Minibinder design against thiamin biosynthesis protein S

An isoleucine just ahead of the glycine-rich tail marks one end of the binding site on thiamin biosynthesis protein S from the red algal class Florideophyceae. More isoleucines lie across the neighbouring strands and loops, bordered by acidic and polar residues. The binder, a helical chain of 91 residues, meets this surface with its second and third helices. Nothing here comes from an assay: structures and effects on binding are all model predictions.

Target sequence (possibly one domain of the protein): MLNLKQEYYVTVFVNGKPFNCLNSMSIKDLLLYLDFDLDLIIVEYNNEIINLSSFDIFSLNMNDSIEVITIVGGG

Starting binder: MSLREYILEALREIKSIAEKLIKEAKDPNWKEILKQLYKLVEVLIEKVEKDEDVEEDALEKIRQFERLLAKYFESLAKEKESGEEEEEEEQ

Folding the sequences together gives this model.
């Protein structure tokens, strides 16, 4: 039997930019899709700082706000 | 003192503060967050030391790191307040 899921899109904001995500995506899935290095970031999810072990636990909801602190290389 | 030297001194201070707070933290979630802060500060120090053109970004990150530390101190104040102000008179 194929395991069919009900899928729909939610809009979340990462550093102020909107992204349409499947309801099945976690914060971890989204951050990896956006090419963040999970070892080199700090994440504030809806004004609460969360640690790396929580990235798999949180499901994305409409209008969620994700702020990512990272160190980027410059030239 | 150059801007680069100022930034390095600020980052080293934040690193020292984070190291102390990691040892003192009782909340395992905050302990892990503070460890991540320490790691990011170390990475940024290394980039600034290589004299990469990152000084303006480094100043912004210092402000972000200080805001994170402030949130930690706020969390400690809330826990202390809760522990000390639970008082109800019984009738």
């Amino acid at each position: 039997m194929l395991n069919l899921k009900q899928e729909y899109y939610v809009t979340v904001f990462v550093n102020g930019k909107p992204f349409n995500c499947l309801n099945s995506m976690s914060i971890k899935d989204l951050l990896l899709y956006l090419d963040f290095d999970l070892d080199l970031i700090i994440v504030e999810y809806n004004n609460e700082i969360i640690n790396l072990s929580s990235f798999d636990i949180f499901s994305l909801n409409m209008n969620d706000s994700i702020e990512v602190i990272t160190i980027v290389g410059g030239g | 003192m150059s801007l680069r030297e100022y930034i390095l001194e600020a980052l080293r201070e934040i690193k020292s503060i984070a190291e102390k707070l990691i040892k003192e933290a009782k909340d395992p979630n905050w302990k892990e967050i503070l460890k991540q802060l320490y790691k990011l500060v170390e990475v940024l120090i290394e980039k600034v030391e290589k004299d990469e053109d990152v000084e303006e970004d480094a100043l912004e990150k210092i402000r972000q790191f200080e805001r994170l530390l402030a949130k930690y101190f706020e969390s400690l104040a809330k826990e202390k307040e809760s522990g000390e102000e639970e008082e109800e008179e019984e009738q």

Each round alters the parent sequence, the best design up to that point, and is compared with it. All changes are to the binder.

Round 1 makes L68Q in helix 3, where leucine rests against the target's Ile42 and Ile49. The variant is far less likely to bind, by the model, and is dropped. No reliable pose emerges, probably because a polar amide is poorly suited to burial against isoleucines.

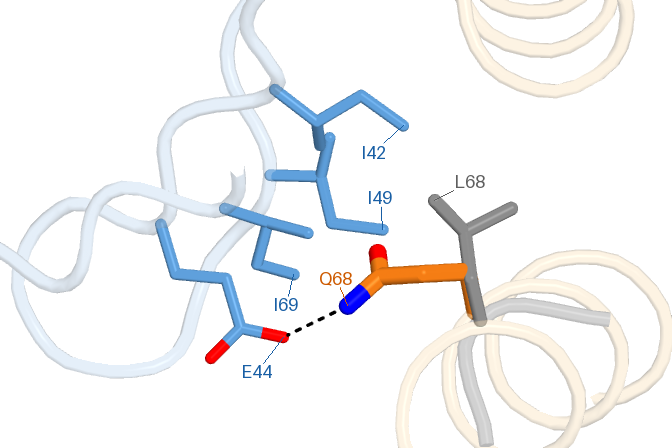
L68Q beside target Ile42, Glu44, Ile49 and Ile69, with the old side chain gray, the new one orange and target residues blue. In every panel, a dashed line is a polar contact in that particular model; the discussion ignores those that don't recur across predictions.

Round 2 combines I33S+K47Q in helix 2. Ile33 lies against target Ile49, and Lys47 against target Ile71. Predicted affinity decreases, so the parent stays. Both replacements only graze the target. Shorter side chains plausibly leave its isoleucines less covered, though the cost cannot be divided between the changes.

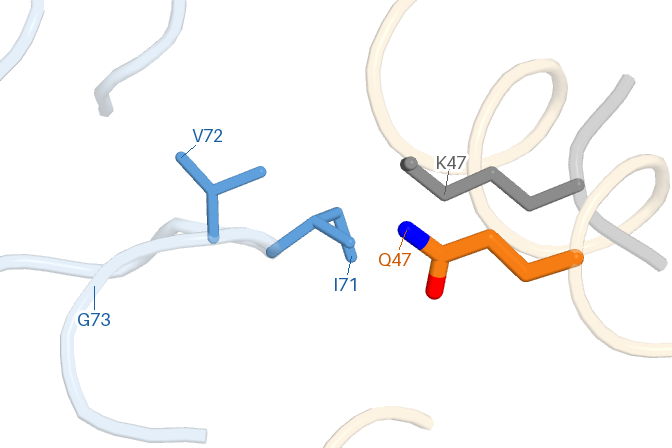
K47Q near target Ile71, Val72 and Gly73.

Round 3 tries V43E+K71R. Val43, in helix 2, touches target Ile71; Lys71, in helix 3, forms a salt bridge with target Glu44, hydrogen-bonds to the Asn47 backbone and leans on Ile49. The modelled interface deteriorates sharply, and the pair is discarded. Arginine keeps the polar links but leaves Ile49, while glutamate still touches Ile71. A charge against that hydrophobic residue may be costly, but neither change is tested alone.

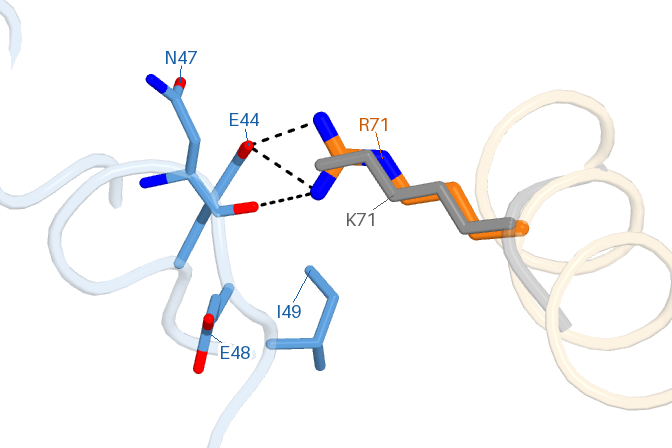
K71R with target Glu44, Asn47, Glu48 and Ile49.

Round 4, K47I+K71L, replaces the lysine on target Ile71 and the one paired with target Glu44. It ranks lower and is not kept. Leucine holds on to Ile49 but cannot make the salt bridge or backbone hydrogen bond, and the new isoleucine merely brushes target Ile71, Val72 and Gly73. The lysines seem to offer reach and charge that these hydrophobic substitutes lack.

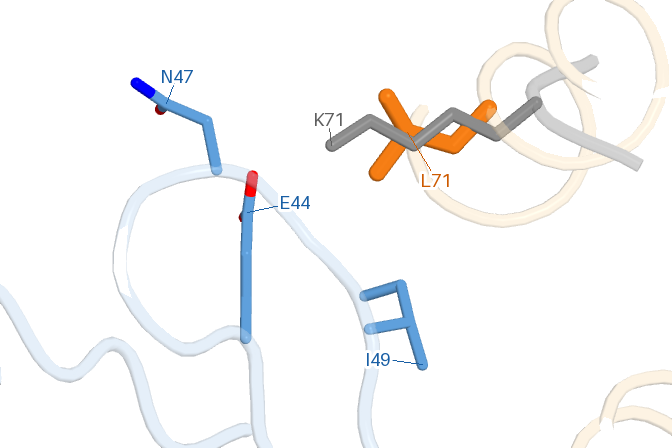
K71L with target Glu44, Asn47 and Ile49.

Round 5 makes N29K in helix 2, where asparagine hydrogen-bonds to target Asn51. The change is predicted to strengthen binding and enters the parent sequence. Lysine lies along Asn51 and reaches target Glu48 to form a salt bridge, the likely source of the gain. The binder's Glu32 also picks up a hydrogen bond to Asn51, although its Lys39 loses one to the target's Asp39 backbone.

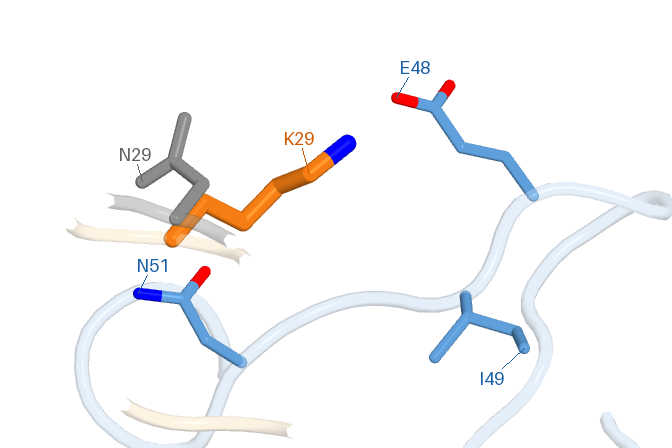
N29K beside target Glu48, Ile49 and Asn51.

Round 6 pairs L40S+L68F. The binder's Leu40, in helix 2, nestles among target Leu40, Ile41, Ile42, Ile69 and Ile71, while Leu68 covers Ile42 and Ile49. This variant ranks far lower and is set aside. The model finds no dependable placement for it. Serine could leave a cavity in the hydrophobic centre and phenylalanine could crowd it; either or both may be responsible.

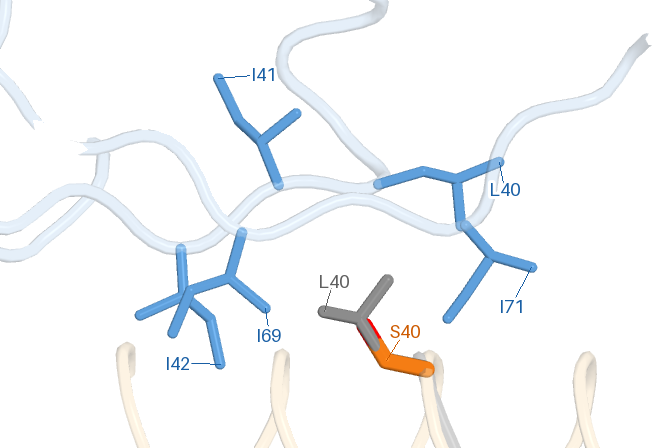
L40S, overlaid on the parent's pose, among target Leu40, Ile41, Ile42, Ile69 and Ile71.

Round 7 tests E32F in helix 2. The glutamate hydrogen-bonds to target Asn51 and Ser53, including the latter's backbone, and touches Leu52. Predicted affinity decreases steeply, and Glu32 stays. Phenylalanine lies against Asn51 and Leu52 without the hydrogen bonds, and the binder's Ile33 loses contact with target Ile50 and Asn51. This edge apparently needs a hydrogen-bond acceptor more than added bulk.

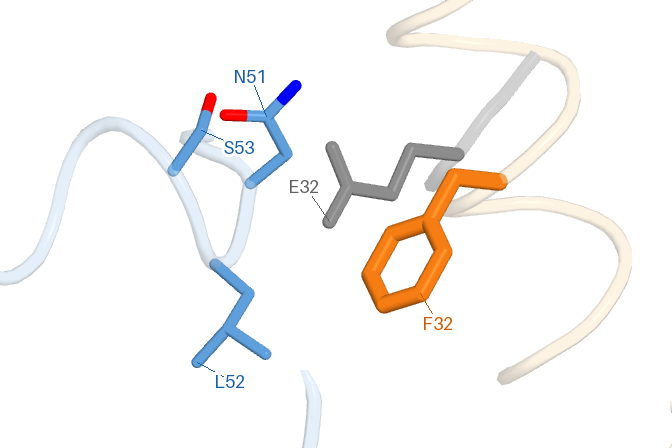
E32F beside target Asn51, Leu52 and Ser53.

Round 8, V43I, enlarges the valine touching target Ile71. The ranking is essentially unchanged, and the parent is retained. Isoleucine meets the same residue, so its extra carbon seems to find little more to cover.

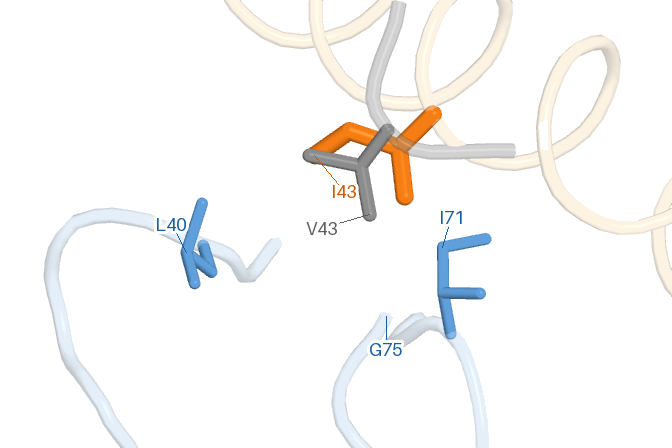
V43I near target Leu40, Ile71 and Gly75.

Round 9 introduces L40H+K71N, replacing the leucine in the target's isoleucine cluster and the lysine on target Glu44 and Ile49. By the model, binding becomes much less likely, and neither change is kept. The pose is too uncertain to assign contacts. A polar ring probably fits the cluster badly, and asparagine cannot form a salt bridge, but their effects are not separated.

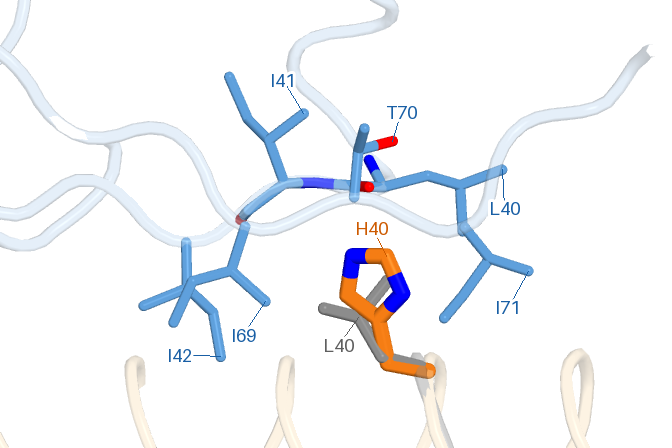
L40H, overlaid on the parent's pose, among target Leu40, Ile41, Ile42, Ile69, Thr70 and Ile71.

Round 10 makes K29Q+L44F in helix 2. Lys29 pairs with target Glu48 and lies along Asn51; Leu44 touches target Ile71. The modelled interface deteriorates, leaving the parent in place. Glutamine loses the salt bridge and scarcely reaches Asn51, while phenylalanine still meets Ile71. Losing the charge is a plausible cause, in line with round 5, though the ring may contribute.

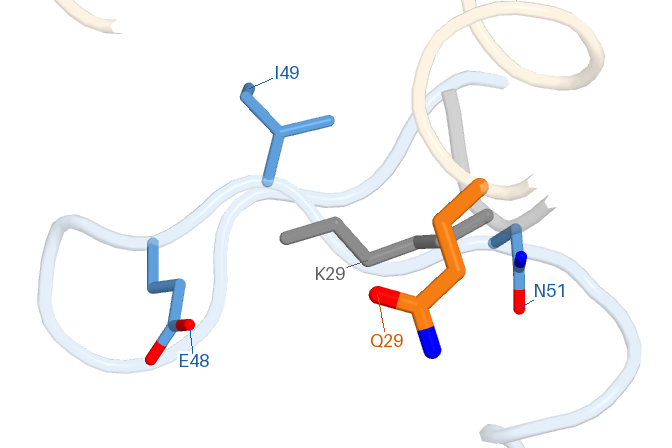
K29Q beside target Glu48, Ile49 and Asn51.

Round 11 combines Q64K+L68V in helix 3, where Gln64 rests on target Ile69 and Leu68 on Ile42 and Ile49. Predicted affinity increases, and both changes join the parent sequence. The new residues keep the same partners. Elsewhere, the binder's Leu37 now reaches target Ile42 and its Lys39 regains the hydrogen bond to the Asp39 backbone. The smaller valine may let the helices settle closer, and lysine may suit the acidic surroundings, but the gain belongs to the pair.

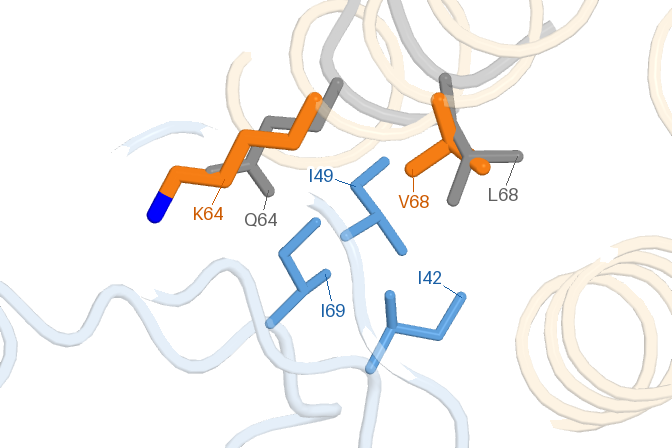
Q64K+L68V against target Ile42, Ile49 and Ile69.

Round 12, S16A+K35E, alters a residue in helix 1 and another in helix 2, neither in steady contact with the target. Predicted affinity holds about level, and the pair is not adopted. The replacements also stay off the interface, which probably explains the indifference, although the binder's Lys39 again loses its hydrogen bond.

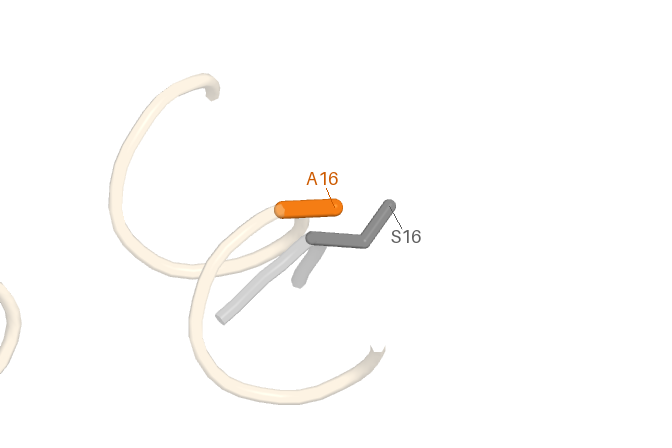
S16A, with no target residue near enough to show.

Round 13 makes K61T in helix 3, where lysine hydrogen-bonds to the backbone of target Thr70. The variant ranks about the same, so Lys61 remains. Threonine only skims Thr70 and Ile71, while the binder's Asp57 comes to rest on target Val72. The lost bond is either worth little or offset by that contact.

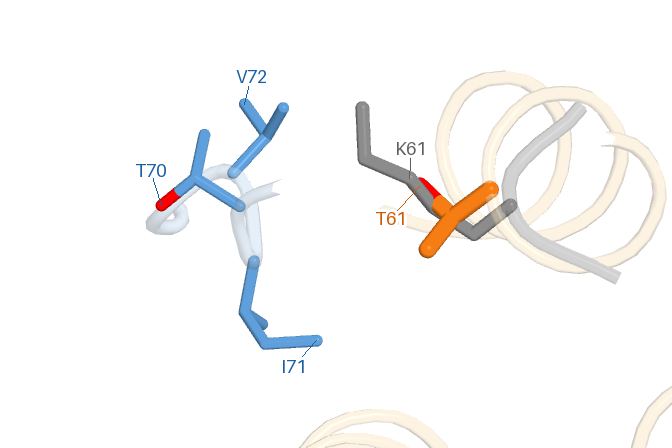
K61T near target Thr70, Ile71 and Val72.

Round 14 tries D57E in helix 3, at an aspartate with no steady target contact in the parent. By the model, it is about as likely to bind, and it is not carried forward. Glutamate just grazes target Val72. The binder's Lys47 gains a hydrogen bond to the Val72 backbone while its Glu32 loses those to the backbone of target Leu52 and Ser53, shifts that may cancel.

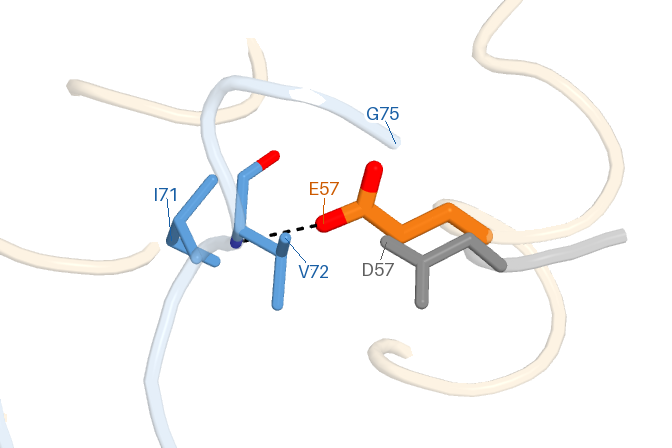
D57E near target Ile71, Val72 and Gly75.

Round 15 returns to the valine on target Ile71 with V43M. The modelled interface is neither better nor worse, and valine stays. Methionine reaches target Leu40 as well as Ile71, but the binder's Lys47 slips off Ile71 and its Glu32 lets go of Ser53. As with isoleucine, a larger hydrophobic residue appears tolerated without benefit.

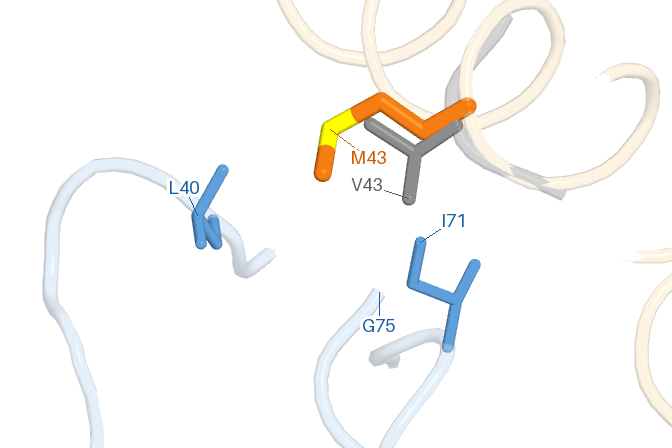
V43M near target Leu40, Ile71 and Gly75.

Round 16 applies E32F to the updated parent, whose glutamate hydrogen-bonds to target Asn51, Ser53 and the backbone of Leu52 and Ser53. The change is predicted to weaken binding and is dropped. Once more the ring touches Asn51 and Leu52 without those bonds, and the binder's Ile33 leaves Ile50 and Asn51. A loss in both backgrounds supports a preference for glutamate here.

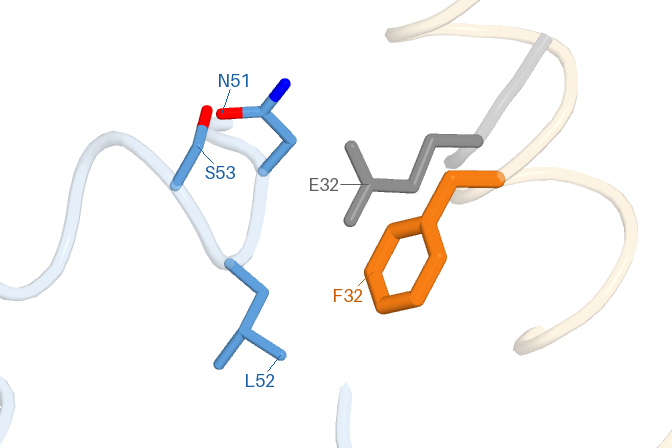
E32F in the updated parent, beside target Asn51, Leu52 and Ser53.

Round 17 makes M1P+Q36V. Met1, at the start of the chain, has no steady target contact; Gln36, in helix 2, hydrogen-bonds to the backbone of target Asp39 and Ile41 and touches Ile42. There is no clear change in predicted affinity, and the parent stands. Proline stays off the target, while valine lies against target Leu40, Ile41 and Ile42. That hydrophobic contact may make up for the lost hydrogen bonds, which include several of the binder's Glu32.

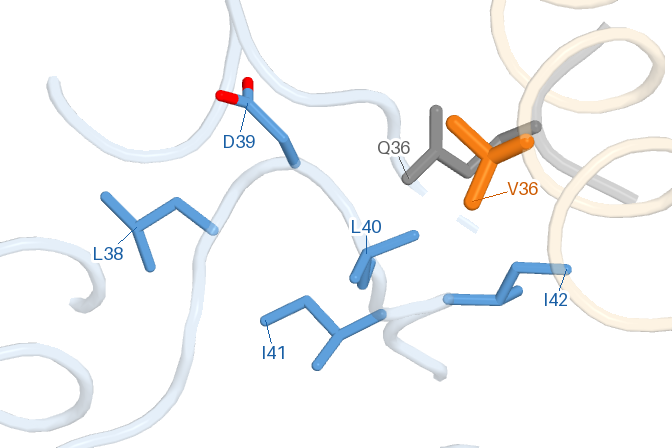
Q36V beside target Leu38, Asp39, Leu40, Ile41 and Ile42.

Round 18 pairs E32D+F65H, replacing the glutamate that spans target Asn51 to Ser53 and the helix 3 phenylalanine on target Ile69. The pair is predicted to weaken binding greatly and is discarded. Aspartate keeps only the Asn51 hydrogen bond, histidine still touches Ile69, and the binder's Lys61 loses its bond to target Thr70. Shorter reach at the edge and a more polar ring on the isoleucine could both matter.

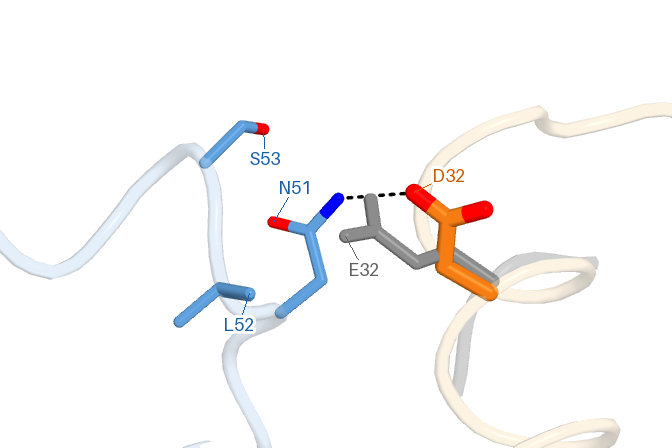
E32D beside target Asn51, Leu52 and Ser53.

The best design overall is the one from round 11, which carries N29K+Q64K+L68V. It ranks higher than the starting binder, and its interface is modelled with confidence.

Final binder: MSLREYILEALREIKSIAEKLIKEAKDPKWKEILKQLYKLVEVLIEKVEKDEDVEEDALEKIRKFERVLAKYFESLAKEKESGEEEEEEEQ

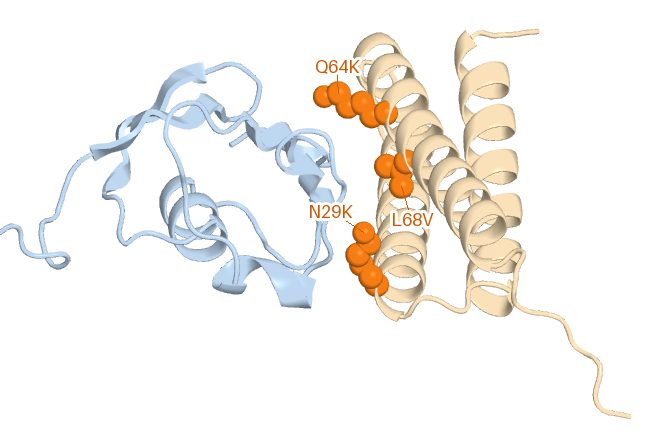
The whole final complex, with the target pale blue, the binder pale orange and side chains that differ from the start as orange spheres.

The predictions favor a binder that covers the target's Ile42, Ile49, Ile69 and Ile71 with well-fitted hydrophobic side chains. In the binder, that means leucine at 40 and a modest aliphatic residue at 68, where valine does best in company with Lys64, supported by Ile33 and Phe65. Position 43 accepts valine, isoleucine or methionine. Glutamine at 68 is heavily penalized on its own. Polar residues at 33, 40, 43 or 65 and phenylalanine at 68 are also best avoided, although that evidence comes from paired changes.

Around the rim, the predictions favor long, charged side chains: binder Lys29 for target Glu48, Lys71 for Glu44 and the Asn47 backbone, and Glu32 for the stretch from Asn51 to Ser53. Every variant replacing one of these ranks lower, with the clearest evidence against phenylalanine at 32. Lys47, lying on target Ile71, also appears worth keeping, while positions 36, 57 and 61 tolerate the substitutions tried.